# Side-chain recognition between a helical minibinder and a DUF4065 protein

The target is a DUF4065 domain-containing protein from a Candidatus Acetothermia bacterium. Every structure and outcome described here is a computational prediction, and none has been measured.

Target sequence: MEDLDEEIVLYLLGRLKEAHPFTLSRLSLLLDLEQLKAHGHRVTSFKYVFMPFGFYIHGFPPFLESLANVKKVVVKDEEGRPIRGFFRITQQGNPELSPELRRDIDRVVEKAGQLGDQELNSLAIKRDEYQKLLDGSLPGWE

The starting binder, of 66 residues: MTKEELFIDALAEKFTSMNDEEREKFGEKNTPKILKVIKKENPDYSKKELMEKATELFDEFLKKYQ

The predicted pose of the binder on its target:
């Protein structure tokens, strides 16, 4: 994972305060899609993997756990079994991002940061540039 | 229901009982199978159409189990 990947996700968490990895991965994807459309290139190095119930970033959990000033929180059921994990910023920093990229991230958060999981997934898949971001060919395509 | 729809419906039912980690492994294993089933029934679908159809069907079947 690149240093820029960390700065982008730290900035996202600074705006959201806390988020599930699913939310962070989709907002990162939407940012990359906007960058592809506007500038012809993506900004993250994330490897996006398609799934029918949402897409994931390869290696994302250890990446998130490595971030400074970020804490993992696990929600458990009545039997103590983990249900859901999310990540929370513990100290607001000042990620090293250009003003233009900060504005682009802010725009993505404003447009999509309040959407539920299904709405985020649908928004991402409908973008024409989506396939350009997928890691390799889709399984079962060939 | 078709054989394809029965297959995807069964996967959606199993999905509801999984935690986040289980769902990731489930997706890695089953996404190729789902796409193959849809492609067989829709040979002319593009990659985008396959992904959209897979998402649509999975969301539709999940509603039964929520």
């Amino acid at each position: 994972m690149e240093d820029l990947d960390e700065e982008i996700v730290l900035y996202l968490l600074g705006r959201l305060k806390e988020a599930h990895p699913f939310t962070l991965s989709r907002l990162s994807l939407l940012l990359d899609l906007e960058q592809l459309k506007a500038h012809g290139h993506r900004v993250t190095s994330f490897k996006y993997v398609f799934m029918p119930f949402g897409f994931y970033i390869h290696g994302f959990p250890p990446f998130l756990e490595s971030l400074a000033n970020v804490k993992k929180v696990v929600v458990k059921d009545e039997e103590g079994r983990p249900i859901r994990g999310f990540f929370r910023i513990t100290q607001q920093g000042n990620p090293e991002l250009s003003p233009e990229l900060r504005r682009d991230i802010d725009r993505v958060v404003e447009k999509a940061g309040q959407l539920g999981d299904q709405e985020l997934n649908s928004l991402a898949i409908k973008r024409d540039e989506y396939q350009k971001l997928l890691d390799g060919s889709l399984p079962g395509w060939e | 229901m078709t054989k394809e729809e029965l297959f995807i419906d069964a996967l959606a039912e199993k999905f509801t009982s999984m935690n986040d980690e289980e769902r990731e492994k489930f997706g890695e294993k089953n996404t190729p199978k789902i796409l193959k089933v849809i492609k067989k029934e829709n040979p002319d679908y593009s990659k985008k159409e396959l992904m959209e159809k897979a998402t649509e069907l999975f969301d539709e079947f999940l509603k039964k189990y929520q």

The binder has three helices. Its F15, F26, T31, I34, A54 and F58 gather around a nonpolar stretch of the target formed by F50, P52 and F53. On helix 3, binder M51 lies among target F50, Y130, Q131, L134 and L138, while K48 forms a salt bridge with target D128. On helix 2, D20 hydrogen-bonds to target H20 and the G85 backbone, and E24 rests against target Y56.

Each variant is compared with the current lead, initially this starting design. All swaps are in the binder.

## 1. E52Q and T55Y

Together, E52Q and T55Y are predicted to destabilize the complex severely. In the lead, E52 rests on target I125, and T55 only grazes target F50, P52, N121 and I125. The variant cannot be placed with confidence, so its contacts are unknown. A tyrosine ring may be too large for the space around position 55.

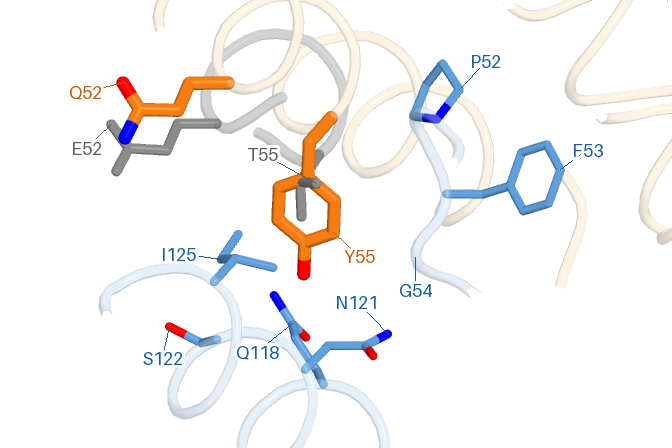
T55Y and E52Q near target P52, F53, N121 and I125, with old side chains gray, new ones orange and target residues blue. Throughout, dashed lines are the polar contacts of just the one model drawn; a bond that most other predictions lack is treated as absent in the text.

## 2. K39R, K48E and M51F

Predicted affinity decreases sharply with K39R, K48E and M51F, and no reliable binding mode emerges. K39 has no lasting target contact to lose. Glutamate at 48, however, would replace the salt bridge to target D128 with like charges, and phenylalanine at 51 would put a rigid ring where a flexible methionine fits. Either could be responsible.

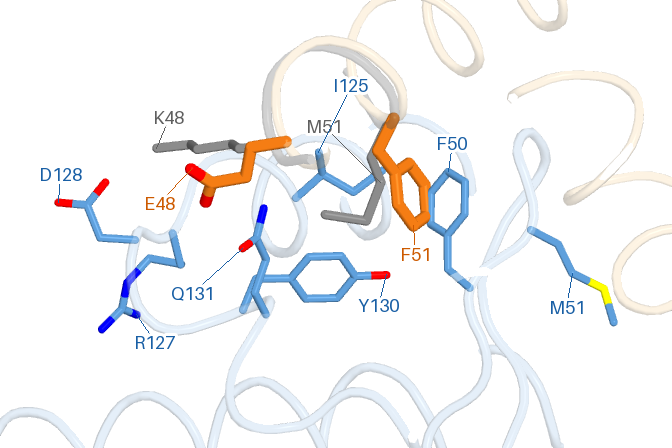
M51F and K48E, overlaid on the earlier pose, near target F50, D128 and Y130.

## 3. K47Y and M51F

The variant with K47Y and M51F underperforms badly in silico, and its placement is again uncertain. The lead's K47 lies along target Q131, L138 and W141, near the site holding binder M51. The recurrence of M51F suggests that a ring fits poorly there, although the swap is never tested alone.

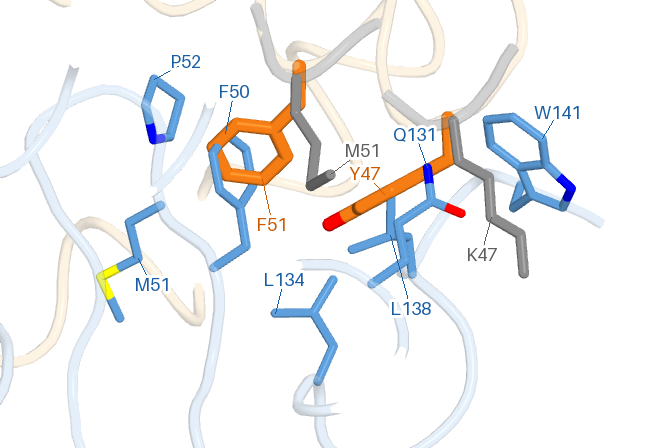
M51F and K47Y, overlaid on the earlier pose, near target F50, L138 and W141.

## 4. E24R and M51Q

E24R with M51Q is predicted to stabilize the complex greatly, and this variant becomes the current lead. Arginine leans on target Y56, as glutamate did. Glutamine keeps methionine's contact with target F50 and hydrogen-bonds to Y130 and Q131, while binder K48 also reaches Y130. A slender side chain with a neutral polar tip plausibly suits this partly polar site, though R24 may share the credit.

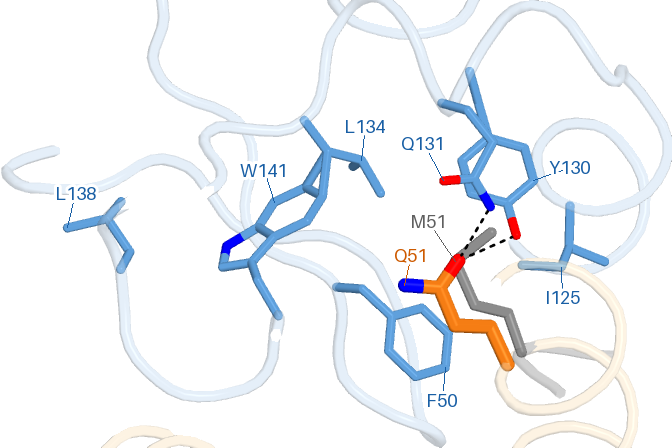
M51Q among target F50, Y130, Q131 and L134.

## 5. T55L and D59S

Predicted affinity increases with T55L and D59S, and both are carried forward. Where threonine made only glancing contact, leucine settles against target P52, F53, N121 and I125. Serine preserves aspartate's hydrogen bond to target Q118 without the charge. Better filling of the space at 55 is the likelier source of the gain.

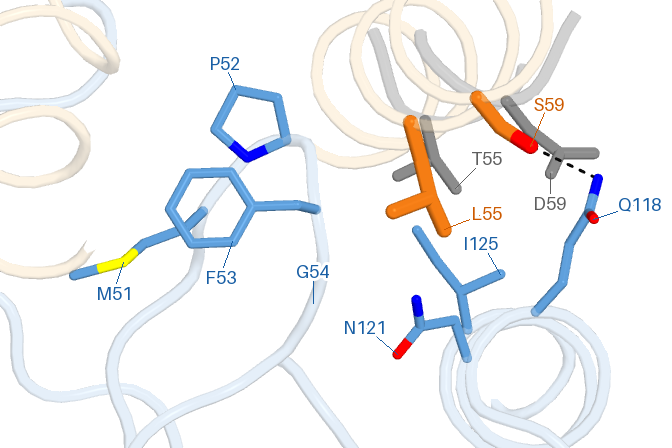
T55L and D59S beside target P52, F53, Q118, N121 and I125.

## 6. I34L and L55V

Combining I34L and L55V lowers predicted affinity substantially. Residue 34 meets target P52 in either form. Valine at 55 touches target F50, P52 and N121 but loses F53 and I125, suggesting that it is too short to span the site as leucine does.

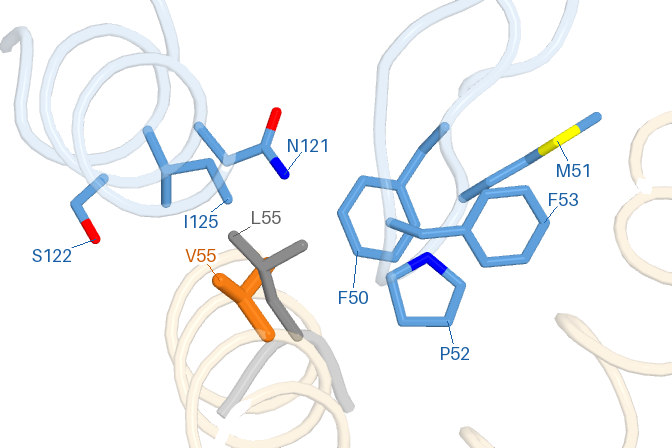
L55V near target F50, P52, F53 and I125.

## 7. L50Y and Q51E

L50Y and Q51E are predicted to destabilize the complex markedly. The binder shifts, and neither new residue holds a steady contact: position 50 leaves target W141, and position 51 gives up target F50 and the hydrogen bond to Y130. Glutamate has nearly glutamine's shape, but its charge may be costly to bury. The added bulk at 50 could also contribute.

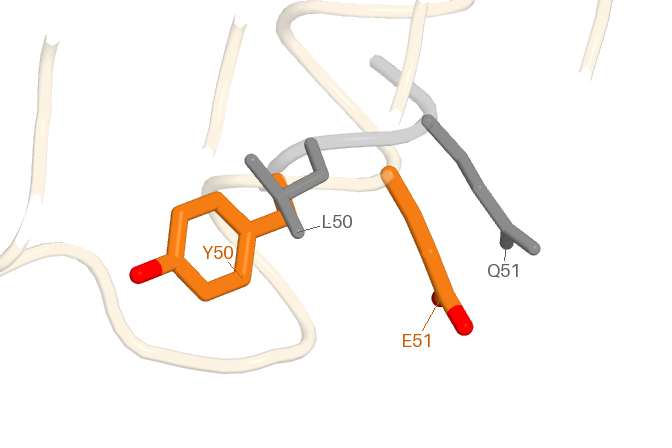
Q51E and L50Y, with the old binder overlaid on the new pose and no target residue near enough to draw.

## 8. R24E and K48E

With R24E and K48E, the design falls far behind in silico and has no dependable pose. In the lead, R24 lies against target Y56, while K48 hydrogen-bonds to the target's I125 backbone and pairs with D128. Glutamate cannot donate that bond and would be expected to repel D128. R24E also undoes a swap from an earlier gain.

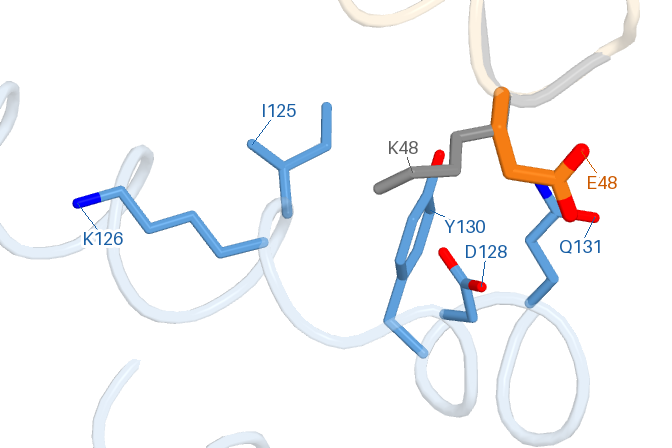
K48E, overlaid on the earlier pose, near target I125 and D128.

## 9. E21D, E60K and F61M

The variant carrying E21D, E60K and F61M outperforms the current lead in silico and replaces it. None of these positions touches the target consistently, before or after. Elsewhere, binder K48 gains target L134 and K47 loses target W141. The contacts do not explain the improvement, which might arise from the binder's own fold or overall charge.

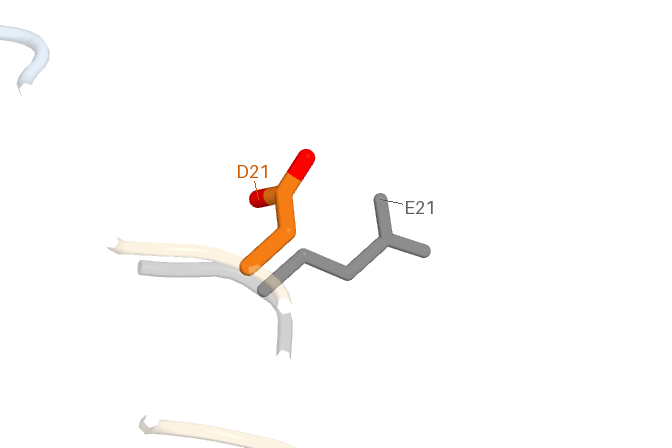
E21D, with no target residue near enough to draw.

## 10. R23V, E52I and A54V

A large decrease in predicted affinity follows R23V, E52I and A54V. Valine at 23 removes a positive charge near target R84 and touches target F22 and F53, which looks favorable. Position 52 still meets target I125, and position 54 still meets target F50 and P52. The contacts reveal no clear cause, but valine may crowd a space suited to alanine, and all three new residues branch at the beta carbon, which helices tend to disfavor.

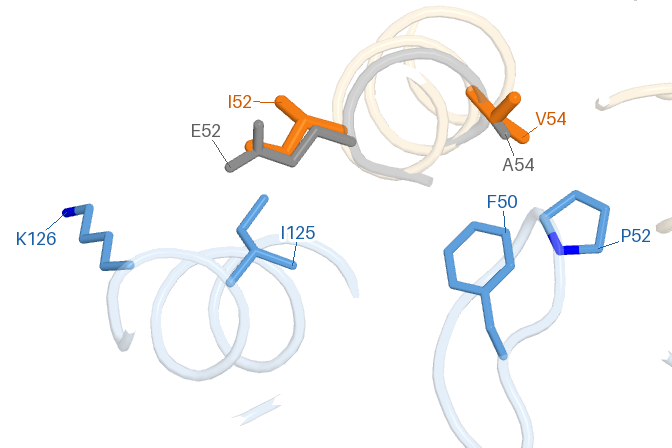
A54V and E52I beside target F50, P52 and I125.

## 11. E28K and L55I

The pair E28K and L55I underperforms by a wide margin in silico. The binder adopts a different pose, with residue 28 still only skimming the target. Isoleucine at 55 touches target F53 and I125 but loses F50, P52 and N121. Since it is the same size as leucine, the position of the branch may matter, though the charge reversal at 28 could also move the binder.

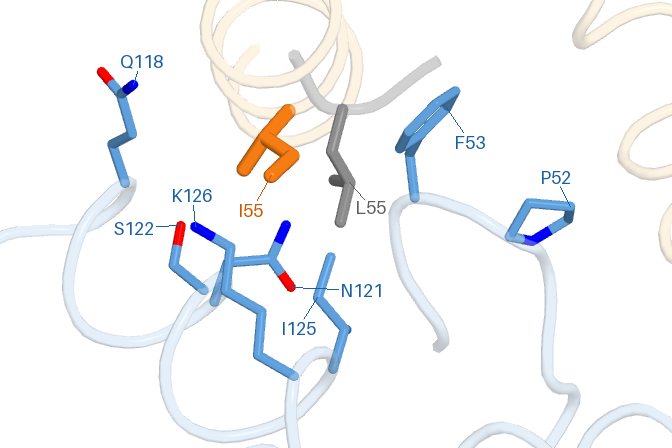
L55I near target P52, F53, N121 and I125.

## 12. N19Y, G27Y and Q51I

N19Y, G27Y and Q51I are predicted to destabilize the complex strongly. Nonpolar contact grows: Y27 covers target M51, P52 and F53, and I51 meets target F50, Y130 and L138. But the hydrogen bonds from residue 19 to the target's P82 backbone and from residue 51 to target Y130 disappear, as does binder D20's backbone bond to target I83. The added surface apparently cannot make up for them.

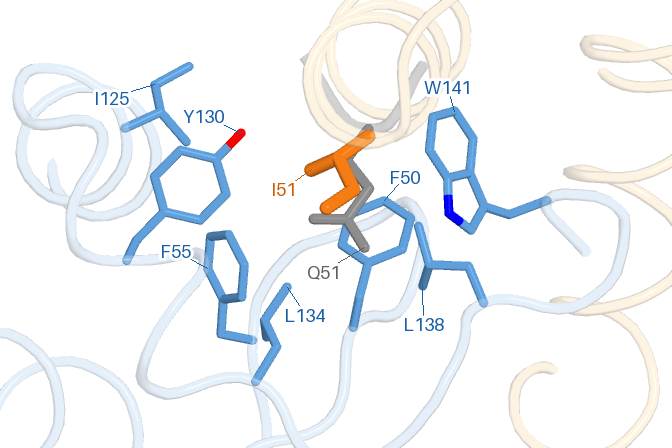
Q51I among target F50, Y130, L134 and L138.

## 13. R24E and A54I

Predicted affinity drops steeply with R24E and A54I. Residue 24 keeps target Y56 and P61, and residue 54 keeps target F50 and P52. Nearby, binder L55 loses target P52, and K48 trades target Q131 and L134 for a salt bridge with D128. Isoleucine may wedge helix 3 out of position, and an acid may suit position 24 less well.

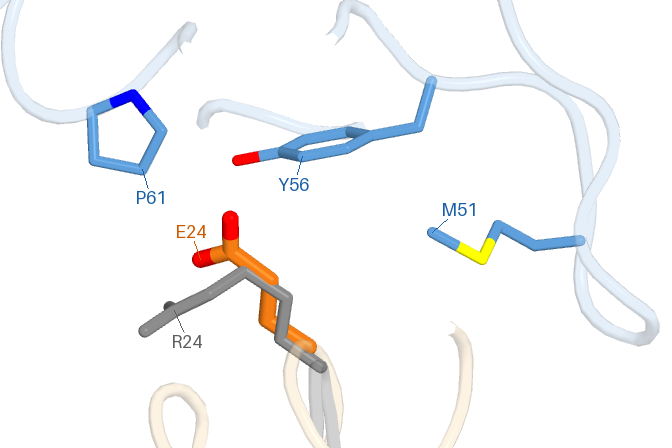
R24E beside target M51, Y56 and P61.

## 14. F58V and S59A

F58V with S59A heavily underperforms in silico. Valine still reaches target P52 and F53, but offers much less surface than an aromatic ring. Alanine lacks serine's hydroxyl, and the hydrogen bond to target Q118 now comes from the binder's backbone. Binder N19 and T31 also lose contacts, suggesting a looser fit overall.

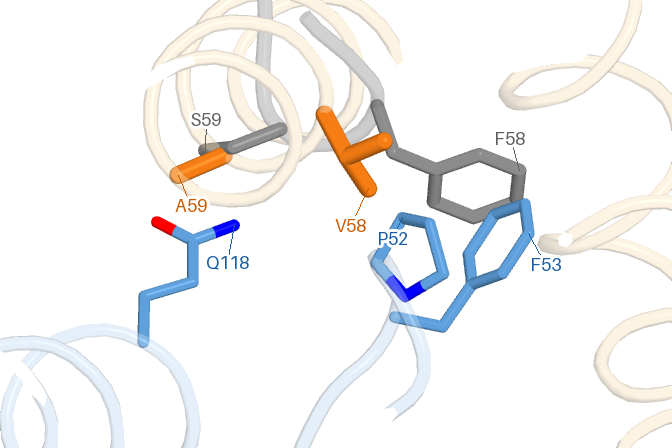
F58V and S59A beside target P52, F53 and Q118.

## 15. R24G, I34T and A54I

Taken together, R24G, I34T and A54I greatly decrease predicted affinity. Glycine gives up target Y56 and P61, and threonine presents a smaller, more polar surface to target P52. Isoleucine at 54 keeps target F50 and P52, but binder L55 again loses P52. That repeated loss supports the idea that bulk at 54 displaces its neighbor.

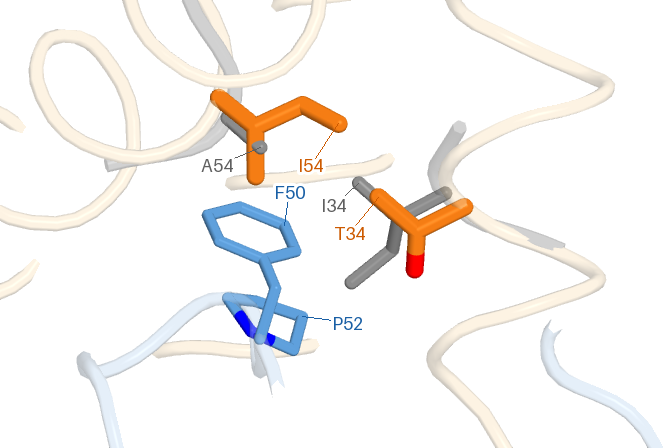
A54I and I34T beside target F50 and P52.

## 16. F15Y and F58Y

The swaps F15Y and F58Y are predicted to destabilize the complex considerably. Both rings retain target F53, and residue 58 retains P52. Farther away, binder D20 loses its backbone bond to target I83, and K48 loses target Q131 and L134. Each swap adds only a hydroxyl, which may be hard to accommodate in these nonpolar surroundings.

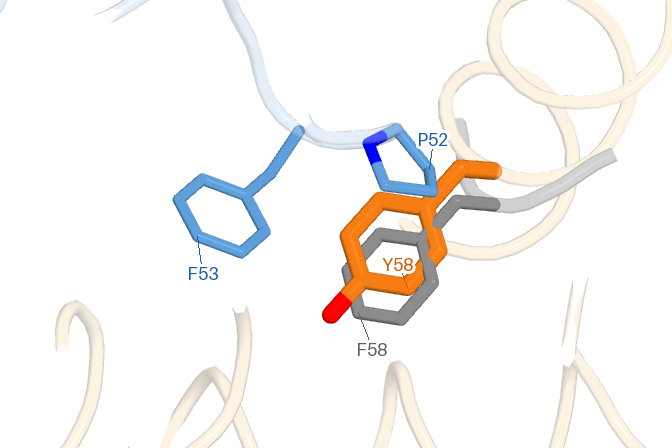
F58Y beside target P52 and F53.

## 17. T31S and F58S

In silico, T31S with F58S underperforms dramatically. Residue 31 keeps target P52 but exchanges target F50 for M51. S58 remains beside target P52 and F53, and binder L62 now also meets F53. Small polar side chains probably leave this patch poorly covered, even where contact survives.

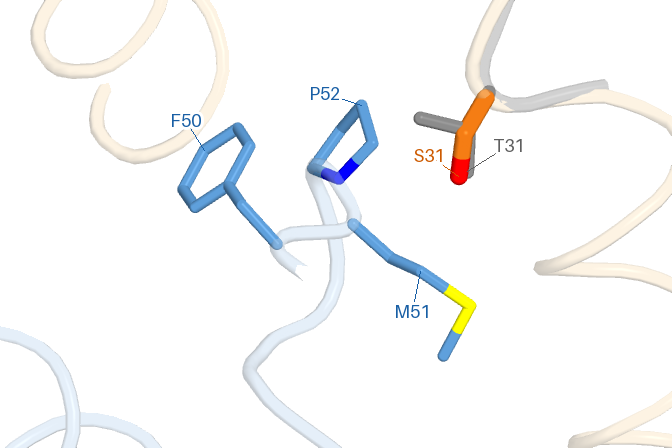
T31S near target F50, M51 and P52.

## 18. D20E and T31G

Predicted affinity is much lower with D20E and T31G. Glutamate gains a salt bridge to target R84 and keeps the bond to the G85 backbone, but loses the hydrogen bonds to H20 and I83. Aspartate's shorter reach seems better matched to these partners. Glycine at 31 loses target F50, only brushes P52 and may also weaken helix 2.

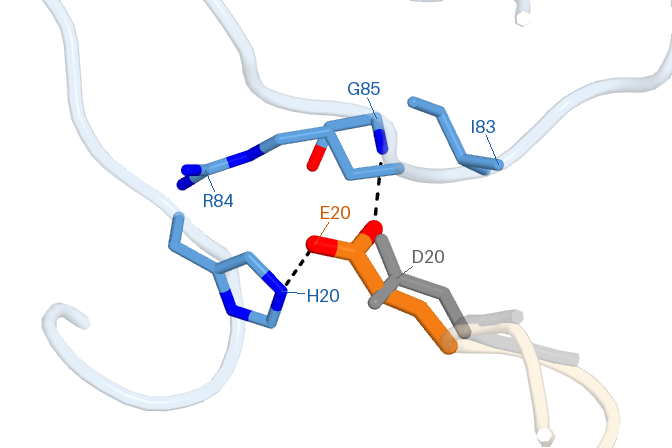
D20E among target H20, I83, R84 and G85.

## 19. R24V, K47L and K48Q

R24V, K47L and K48Q leave predicted affinity essentially unchanged, and the current lead stands. Valine retains target Y56, and residue 47 moves from target L134 to L138. Glutamine at 48 preserves the hydrogen bond to the target's I125 backbone and the contact with Y130. Positive charge therefore appears dispensable at these positions, although offsetting effects are possible.

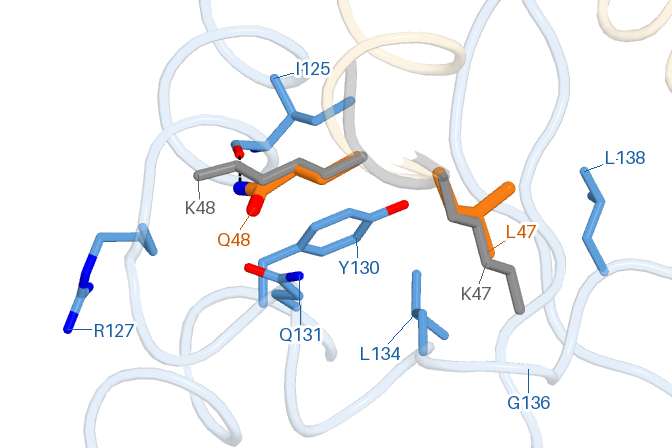
K48Q and K47L near target I125, Y130, L134 and L138.

## What the target asks of a binder

The best design is variant 9, which carries E21D, E24R, M51Q, T55L, D59S, E60K and F61M. It far outperforms the starting design in silico, and its interface is modelled with confidence.

Final sequence: MTKEELFIDALAEKFTSMNDDERRKFGEKNTPKILKVIKKENPDYSKKELQEKALELFSKMLKKYQ

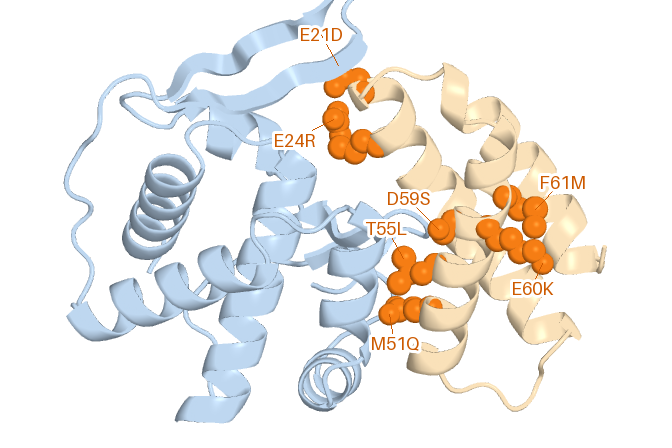
The final complex, with the target pale blue, the binder pale orange and side chains that differ from the start as orange spheres.

Because every variant combines swaps, preferences at single positions remain inferences. Around target F50, P52 and F53, the predictions favor a close nonpolar fit: phenylalanine at binder positions 15 and 58, threonine at 31, isoleucine at 34, a small alanine at 54, and leucine at 55 reaching across to target I125.

Around this patch, they favor well-placed hydrogen bonds. Binder Q51 pairs with target Y130, S59 with Q118, N19 with the P82 backbone, and D20 with H20 and the backbone of I83 and G85. Position 48 suits a donor, lysine or glutamine, for the target's I125 backbone. Position 24 accepts arginine or valine against target Y56.

The predictions argue against glutamate at 24, 48 or 51, rings at 51, anything larger than alanine at 54, and replacing L55 with valine or isoleucine. They also disfavor shrinking residues 31 or 58, or adding hydroxyls to F15 and F58. Extra nonpolar contact or a new salt bridge brings no predicted gain in the variants that give up existing hydrogen bonds.